Q: The target is a DUF952 domain-containing protein.

Target sequence: MPVIYHITSCNEWEAAFAKGSYAAPSLETEGFIHCCTRSQVQGVLQRYFKGATDLVLLEIATEKIQSRLVYEWSPAGADEFPHIYGPINTDAVISTGSPFNL

Starting nanobody: EVQLLESGGGLVQPGGSLRLSCAASGFTVSKYAMSWVRQAPGKGPEWVSGIASKTGNTYYADSVQGRFTISRDNSKNTLYLQMNSLRAEDTAVYYCARPYYNKGLLSNRRNNGESRGQGTLVTVSS

Computed backbone of the complex, before any changes:
Amino acid sequence: MPVIYHITSCNEWEAAFAKGSYAAPSLETEGFIHCCTRSQVQGVLQRYFKGATDLVLLEIATEKIQSRLVYEWSPAGADEFPHIYGPINTDAVISTGSPFNL
Amino acid sequence: EVQLLESGGGLVQPGGSLRLSCAASGFTVSKYAMSWVRQAPGKGPEWVSGIASKTGNTYYADSVQGRFTISRDNSKNTLYLQMNSLRAEDTAVYYCARPYYNKGLLSNRRNNGESRGQGTLVTVSS
């Protein structure tokens, strides 16, 4: 089953859990949620989450996502990254864990 | 140990009502977002309703809005789902759930980001 990943805070995940729907701030400011593949997680963690300790890694089944998924070039990562154009239904999250233990 | 025990399911006719209960132990219900999730035969899990930990704000899937009410009784450490105007499509095993975070060694166990009980069966049939 194909999966993608998203790093967020424990507080943001708990709020999404109550609502049944996850929306990162980038959805309003950029129009999509930033996701990554398994191999891209470390780079994202180091570029954007240095020093953070309250993080959760969401493992998301791509076939269960209700919003549109597009792989697009990201200059910062020098690669294509998965982007989700809309909120992520929490039913698509198949596991949660620590991004520090991949 | 976190435990969730659902009860109150049964056989009911369309248009009927049931109240599901979820007795929680090992944690305080009011300190976590809580939800009800259902799974119909041969289908994946479907989020039904949630309640925010701090505000107590409640949320519902479109399919149940106006018919189901989530609530909690903090003195009894118990979550409830009042289900009215039941339809055949509501037939499922119902689970209560709280967020789960795997902080230990790698695990291949699927948990959908939640801890949940064994569920209680609701059958809506004429």

A: All structures and effects described here are computed predictions, with no experimental test behind them.

Q: Numbering each chain sequentially, what does p.Ala33Pro/p.Tyr100Thr/p.Gly113Leu do to the binder?

A: This mutant scores far below the starting design, which remains the parent. In the parent, CDR1's Ala33 rests against target Glu14 and Ala18 and hydrogen-bonds to Glu14 through its backbone. In CDR3, the Tyr100 backbone bonds to target Thr96, and Gly113 grazes the surface around target Trp13. The mutant cannot be placed reliably. Proline's missing backbone NH or leucine's bulk could be responsible, but neither is isolated.

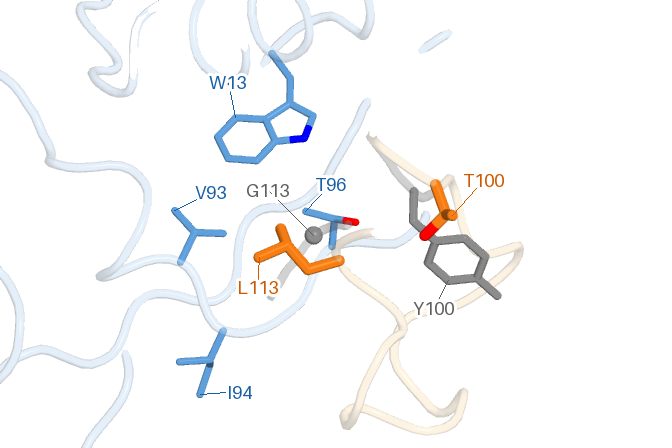
Binder changes p.Gly113Leu/p.Tyr100Thr near target Trp13, Ile94 and Thr96, with old side chains gray, new ones orange and target residues blue. Each close-up shows one of several predicted models, with close polar atoms joined by dashes; a bond that most other predictions lack is treated as absent in the text.

Q: What about p.Tyr59Phe in CDR2?

A: It is predicted to bind far worse. Tyr59 lies against target Ala18 and Lys19, whereas the mutant has no dependable pose. Only a hydroxyl is removed, and those packing contacts do not explain so large a loss.

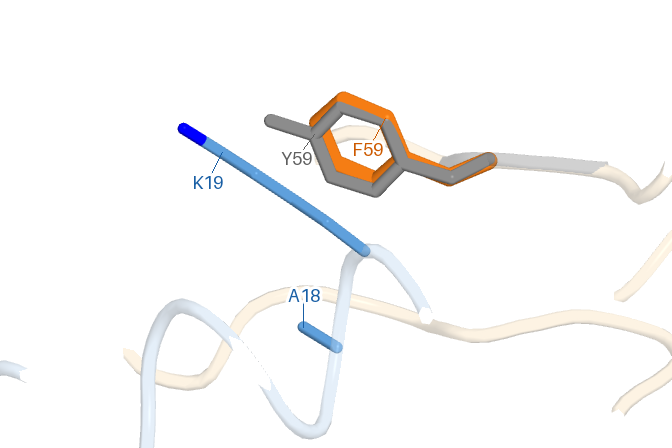
Binder p.Tyr59Phe, overlaid on the parent's pose, beside target Ala18 and Lys19.

Q: And p.Pro99Gly in CDR3?

A: The predicted effect is strongly negative. Pro99 sits against target Phe17, and with glycine the binder's placement becomes uncertain. Glycine probably gives up both a nonpolar contact and the backbone restraint of the proline ring.

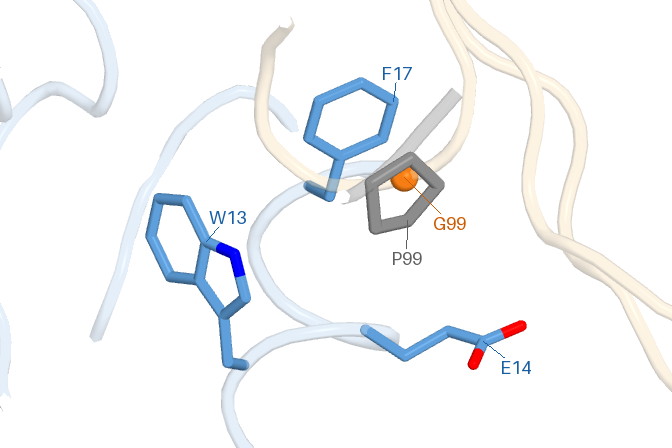
Binder p.Pro99Gly on the parent's pose, with target Trp13, Glu14 and Phe17.

Q: How does p.Tyr101Pro fare?

A: It scores about level with the parent and is not kept. CDR3's Tyr101 contacts target Trp13 and Val56, while the mutant adopts a different pose in which the Pro101 backbone hydrogen-bonds to target Arg47. The tie therefore does not mean that proline does tyrosine's job.

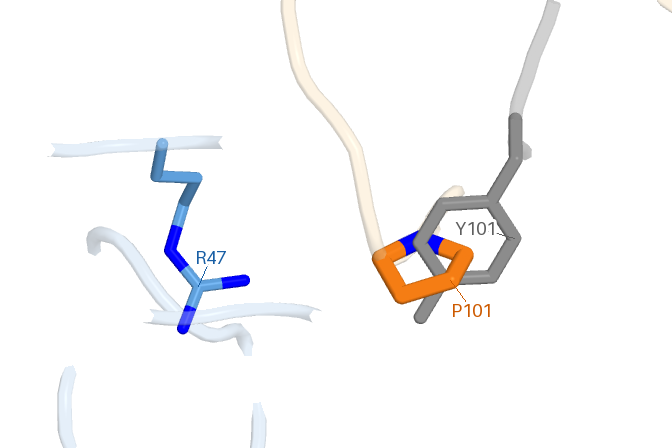
Binder p.Tyr101Pro near target Arg47, with the parent overlaid on the new pose.

Q: What comes of p.Pro99Ile/p.Asn102Pro/p.Asn112Gln?

A: Predicted binding is far worse. In the parent's CDR3, Pro99 meets target Phe17, while Asn102 and Asn112 pair backbone to backbone with target Ser98 and Ile94, respectively. No convincing complex emerges for the mutant. Proline at 102 might disrupt that pairing, though any of the changes could contribute.

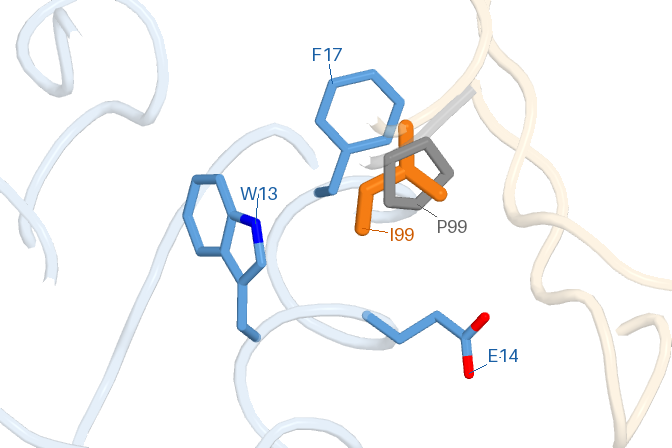
Binder p.Pro99Ile with target Trp13, Glu14 and Phe17.

Q: What happens with p.Ala97Trp?

A: The mutant scores far below the parent. Ala97, at the base of CDR3, only brushes target Phe17, and the tryptophan version has no reliable pose. The large indole may be hard to accommodate without moving the binder.

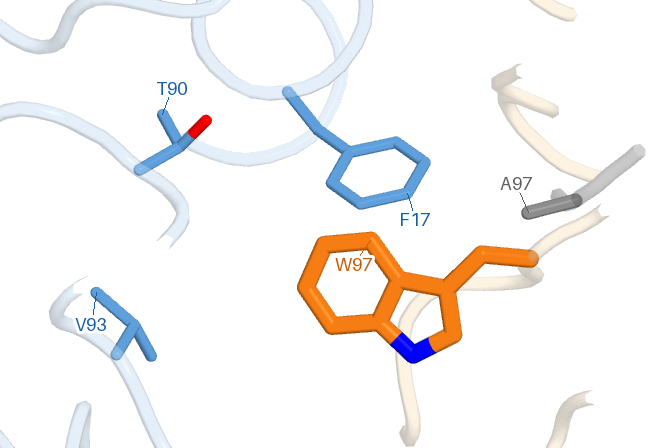
Binder p.Ala97Trp with target Phe17, Thr90 and Val93.

Q: And p.Tyr32Phe/p.Gly50Ala/p.Tyr59Phe?

A: These have a large negative predicted effect. The parent's Tyr32 in CDR1 and Gly50 in CDR2 lightly touch target Glu14 and Ala18, respectively, and Tyr59 covers target Ala18 and Lys19. The mutant's placement is unresolved. Since p.Tyr59Phe is so costly alone, it may be enough to account for this.

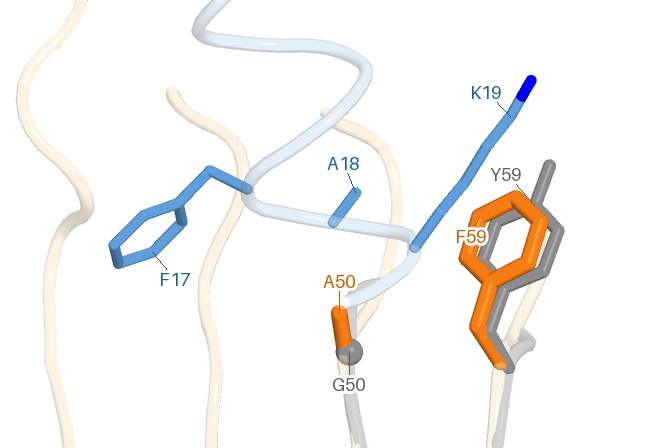
Binder p.Tyr59Phe/p.Gly50Ala on the parent's pose, near target Phe17, Ala18 and Lys19.

Q: What does p.Leu105Gly do?

A: It scores far above the parent and becomes the new parent. Leu105 in CDR3 has no lasting target contact, while glycine skims target Thr96, Gly97, Ser98 and Asn101. The neighboring binder residue, Leu106, now settles against target Tyr5 and Glu59. Glycine's small size and backbone freedom plausibly let the loop lie closer to the target's strands.

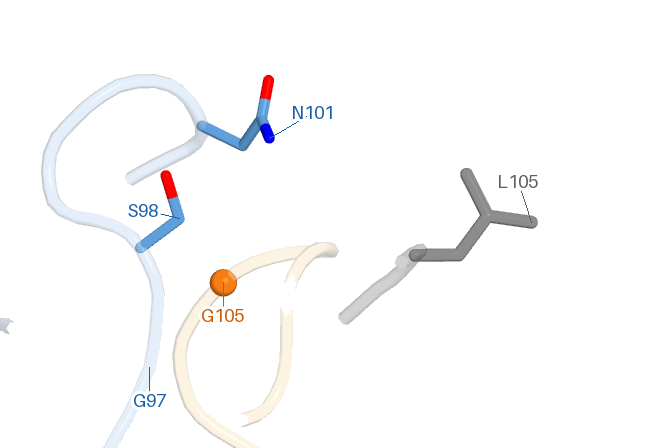
Binder p.Leu105Gly near target Gly97, Ser98 and Asn101, with the old binder overlaid on the new pose.

Q: On that parent, how does p.Ala33Ser/p.Tyr59Glu/p.Asn102Leu do?

A: It is predicted to bind far worse. Ala33 and Tyr59 normally cover target helix residues Glu14, Phe17, Ala18 and Lys19, and Asn102 pairs with the backbone of target Ser98. The mutant yields no trustworthy pose. More polar side chains may suit that helix face poorly, but their effect cannot be separated from the leucine's.

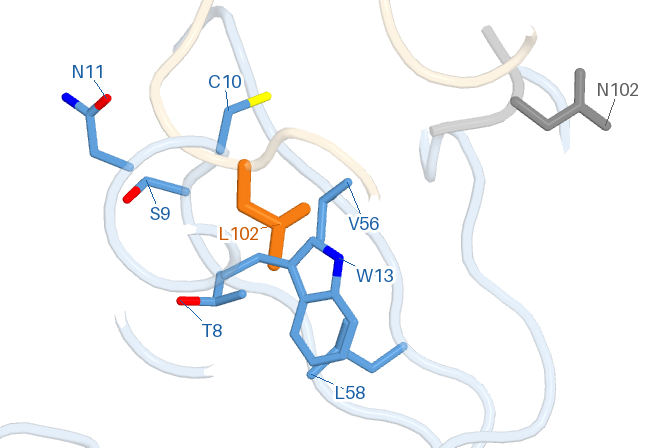
Binder p.Asn102Leu on the parent's pose, near target Cys10, Trp13 and Val56.

Q: What about p.Tyr101Ile?

A: This scores below the parent. Here Tyr101 contacts target Cys10, Leu55, Val56, Gly97 and Ser98 and hydrogen-bonds to the Leu55 backbone. Isoleucine touches target Cys10, Trp13, Val56 and Gly97 but has no hydroxyl for that bond. The loss apparently outweighs a new salt bridge between binder Arg110 and target Glu59.

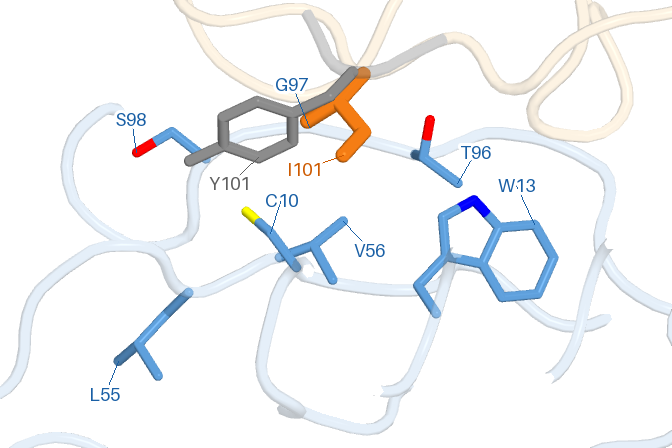
Binder p.Tyr101Ile among target Cys10, Trp13, Leu55, Val56 and Gly97.

Q: And p.Asn57Asp/p.Tyr101Ile/p.Asn112Tyr?

A: The predicted effect is positive, and all three changes pass into the new parent. Position 57 in CDR2 has no steady target contact before or after. Ile101 again loses the bond to target Leu55 while retaining Cys10, Val56 and Gly97. Tyr112 preserves the backbone pairing with target Ile94 and adds packing against it. Binder Trp47 gains a bond to the backbone of target Phe17, and binder Asn111 meets target Ser95, although binder Arg110 approaches the like-charged target Lys64. Because isoleucine alone scores lower, the gain seems to need one or both of its companions, with Tyr112 the likelier contributor.

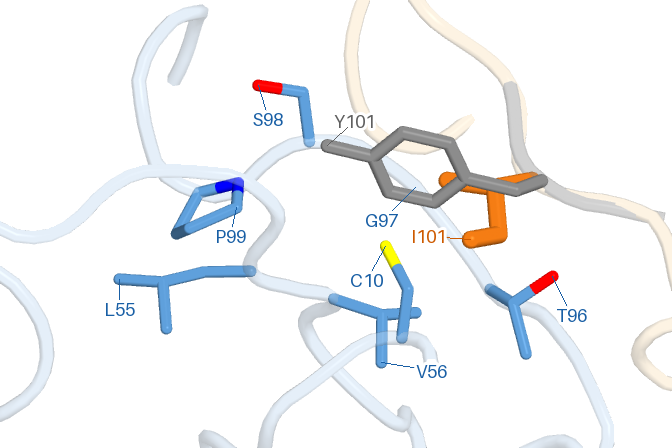
Binder p.Tyr101Ile with target Cys10, Leu55, Val56 and Gly97.

Q: What follows from p.Tyr59Lys/p.Gly104Ser/p.Gly113Trp?

A: The mutant scores far below the parent. Lys59 loses tyrosine's contact with target Ala18 and keeps only Lys19, a residue of like charge. Position 104 grazes target Asn101 either way, and Trp113 presses on target Phe17, which glycine only brushes. Binder Tyr112 gains target Trp13, Thr90 and Val93, but binder Asn111 loses its packing with target Ser95 and its bond to the Thr96 backbone. The added aromatic contact seems not to repay these losses.

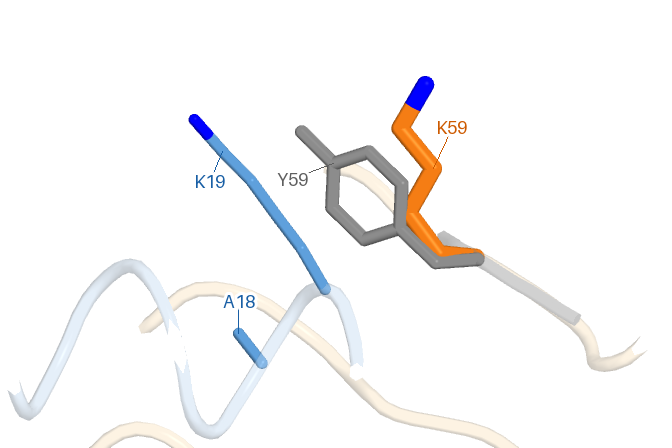
Binder p.Tyr59Lys beside target Ala18 and Lys19.

Q: How does p.Ala97Trp behave in the current parent?

A: It is predicted to bind worse. Tryptophan makes fuller contact with target Phe17 than alanine does, but the pose shifts. Binder Tyr100 loses its backbone bond to target Thr96 and takes over target Val56 and Gly97 from binder Ile101. Bulk at the loop's base appears to unseat the residues farther along.

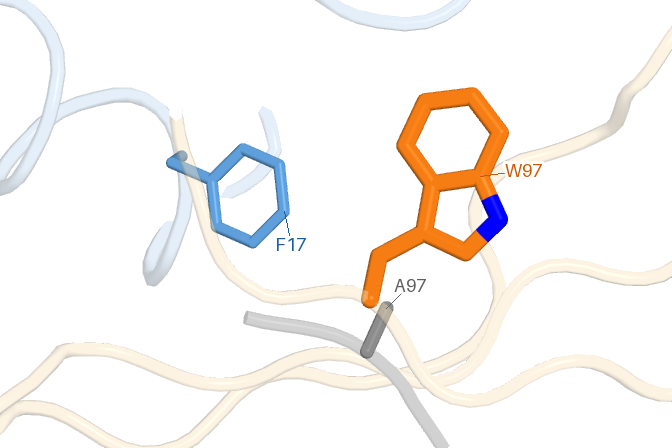
Binder p.Ala97Trp beside target Phe17.

Q: What about p.Asn102Ala/p.Lys103Tyr/p.Glu114Phe in CDR3?

A: The predicted effect is roughly neutral, so the parent stays. Ala102 keeps the backbone pairing with target Thr96 but drops that with Ser98, and Tyr103 loses lysine's backbone bond to target Asn101. Phe114 lies against target Phe17, as glutamate does. New contacts from binder Ser35 and Ala97 to target Phe17, and from binder Trp47 to target Ala18, may compensate.

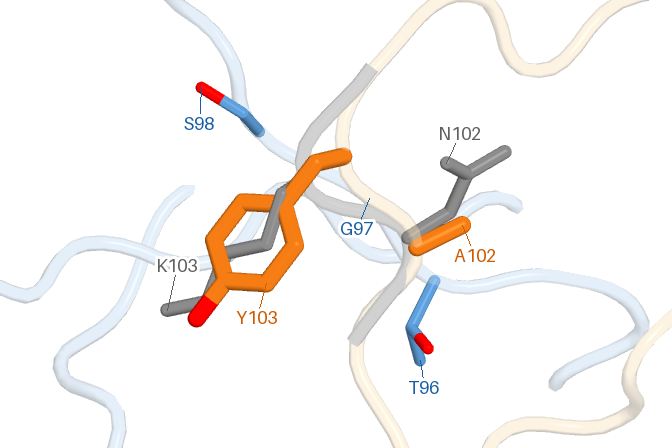
Binder p.Asn102Ala/p.Lys103Tyr near target Thr96, Gly97 and Ser98.

Q: And p.Leu106Thr?

A: It scores about the same and is not carried forward. Leu106 spans target Tyr5, Leu57, Glu59, Ser95, Thr96 and Leu102, whereas the smaller, more polar threonine holds no steady contact. The pose shifts, with binder Tyr100 replacing Ile101 against target Cys10 and Val56, and binder Ala97 closing on target Phe17. This rearrangement may offset the lost patch.

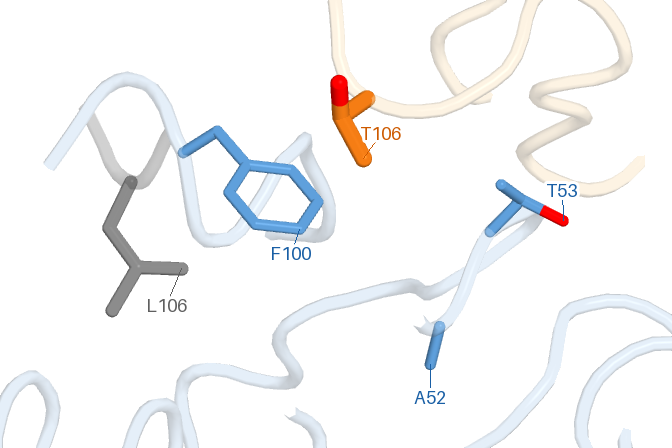
Binder p.Leu106Thr with target Ala52, Thr53 and Phe100, the parent overlaid on the new pose.

Q: What is the result of p.Pro99Leu/p.Ile101Tyr/p.Gly105Gln?

A: Predicted binding is far worse. Leu99 adds target Trp13 to proline's Glu14 and Phe17 contacts. Tyr101 bonds to the backbone of target Cys10 but leaves Val56 and Gly97, and Gln105 loses glycine's light touch on the target. Binder Ala33 also gives up target Glu14 and Ala18 for Phe17, suggesting that these CDR3 changes together disturb CDR1.

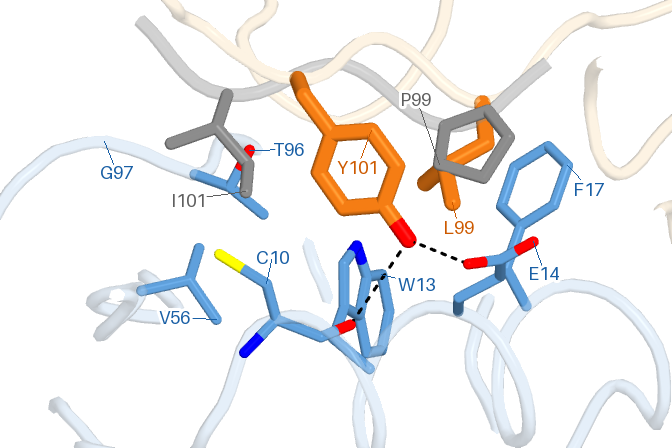
Binder p.Ile101Tyr/p.Pro99Leu near target Cys10, Trp13, Glu14 and Phe17.

Q: How about p.Ile101Tyr/p.Gly105Leu/p.Tyr112Leu?

A: This mutant scores below the parent. Tyr101 keeps target Cys10 and trades Val56 and Gly97 for Trp13 and a hydrogen bond to Glu14. Leu105 has no lasting contact, and Leu112 merely brushes target Ser95, losing both the pairing and the packing with Ile94. A looser fit along that target strand is a plausible cause, though no single change is isolated.

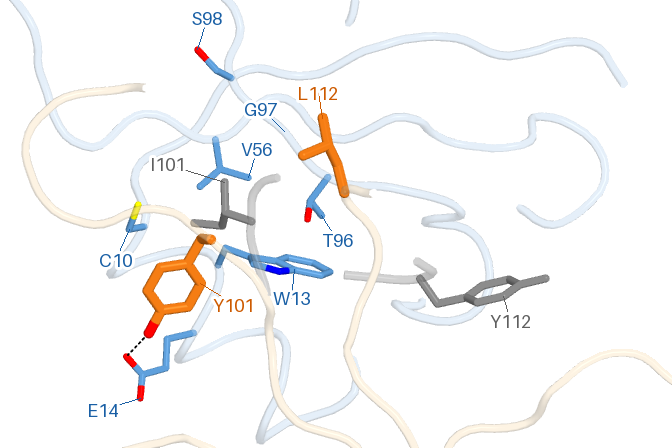
Binder p.Ile101Tyr/p.Tyr112Leu with target Cys10, Trp13, Glu14 and Val56.

Q: And p.Pro99Gly/p.Gly105Gln/p.Tyr112Leu?

A: The predicted effect is strongly negative. In the parent, Pro99 meets target Glu14 and Phe17, Gly105 skims the region around target Gly97, and Tyr112 holds target Ile94. The mutant cannot be positioned with confidence. Glycine at 99 is very costly alone in the starting design and may be so here too.

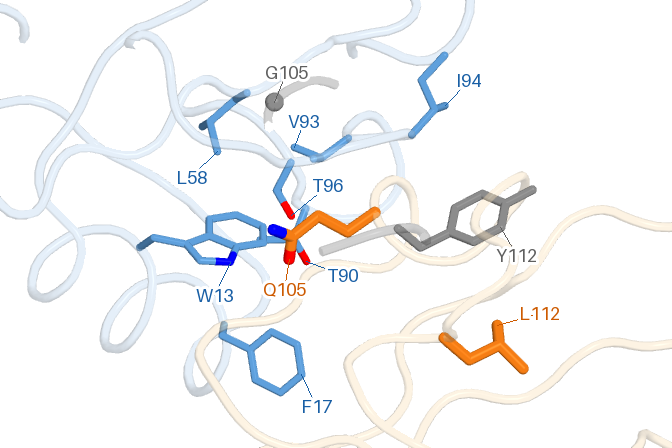
Binder p.Gly105Gln/p.Tyr112Leu on the parent's pose, with target Trp13, Phe17, Ile94 and Thr96.

Q: Which design is best overall?

A: The one carrying p.Asn57Asp/p.Tyr101Ile/p.Leu105Gly/p.Asn112Tyr. It scores far above the start, and its interface is predicted with confidence.

Final nanobody: EVQLLESGGGLVQPGGSLRLSCAASGFTVSKYAMSWVRQAPGKGPEWVSGIASKTGDTYYADSVQGRFTISRDNSKNTLYLQMNSLRAEDTAVYYCARPYINKGGLSNRRNYGESRGQGTLVTVSS

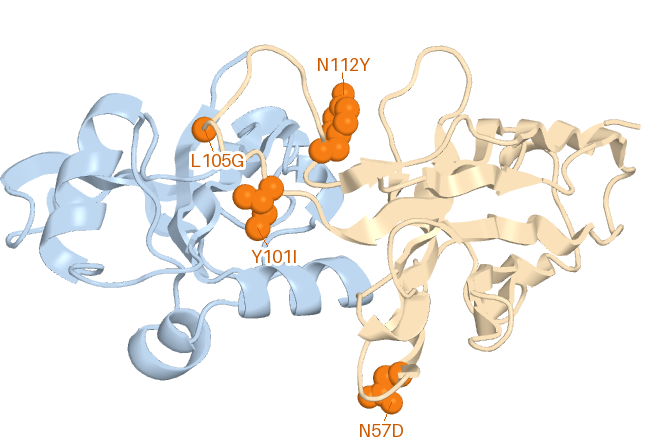
The whole final complex, with the target pale blue, the binder pale orange and side chains that differ from the start as orange spheres.

Q: What does this target want from a binder?

A: The predictions favor covering two surfaces. On the target helix around Glu14, Phe17, Ala18 and Lys19, they favor binder Tyr59, hydroxyl included, a rigid Pro99 and a small Ala97, each supported by a single change. Binder Ala33, Ser35 and framework Trp47 also line this face, though their side-chain needs are not isolated.

Along target Ile94 to Ser98, they favor a close-lying CDR3 with backbone hydrogen bonds from binder positions 100, 102, 111 and 112. Glycine at 105 gives the clearest gain, and tyrosine at 112 is favored as part of a combination. Position 101 offers a hydrophobic side chain to target Cys10 and Val56, but isoleucine is no improvement by itself. Binder Leu106 covers a broad patch, yet threonine scores similarly in a shifted pose.

The predictions argue against tryptophan at 97, glycine at 99 and the tested replacements of Tyr59. They also caution against adding bulk around target Phe17 when it costs backbone hydrogen bonds elsewhere.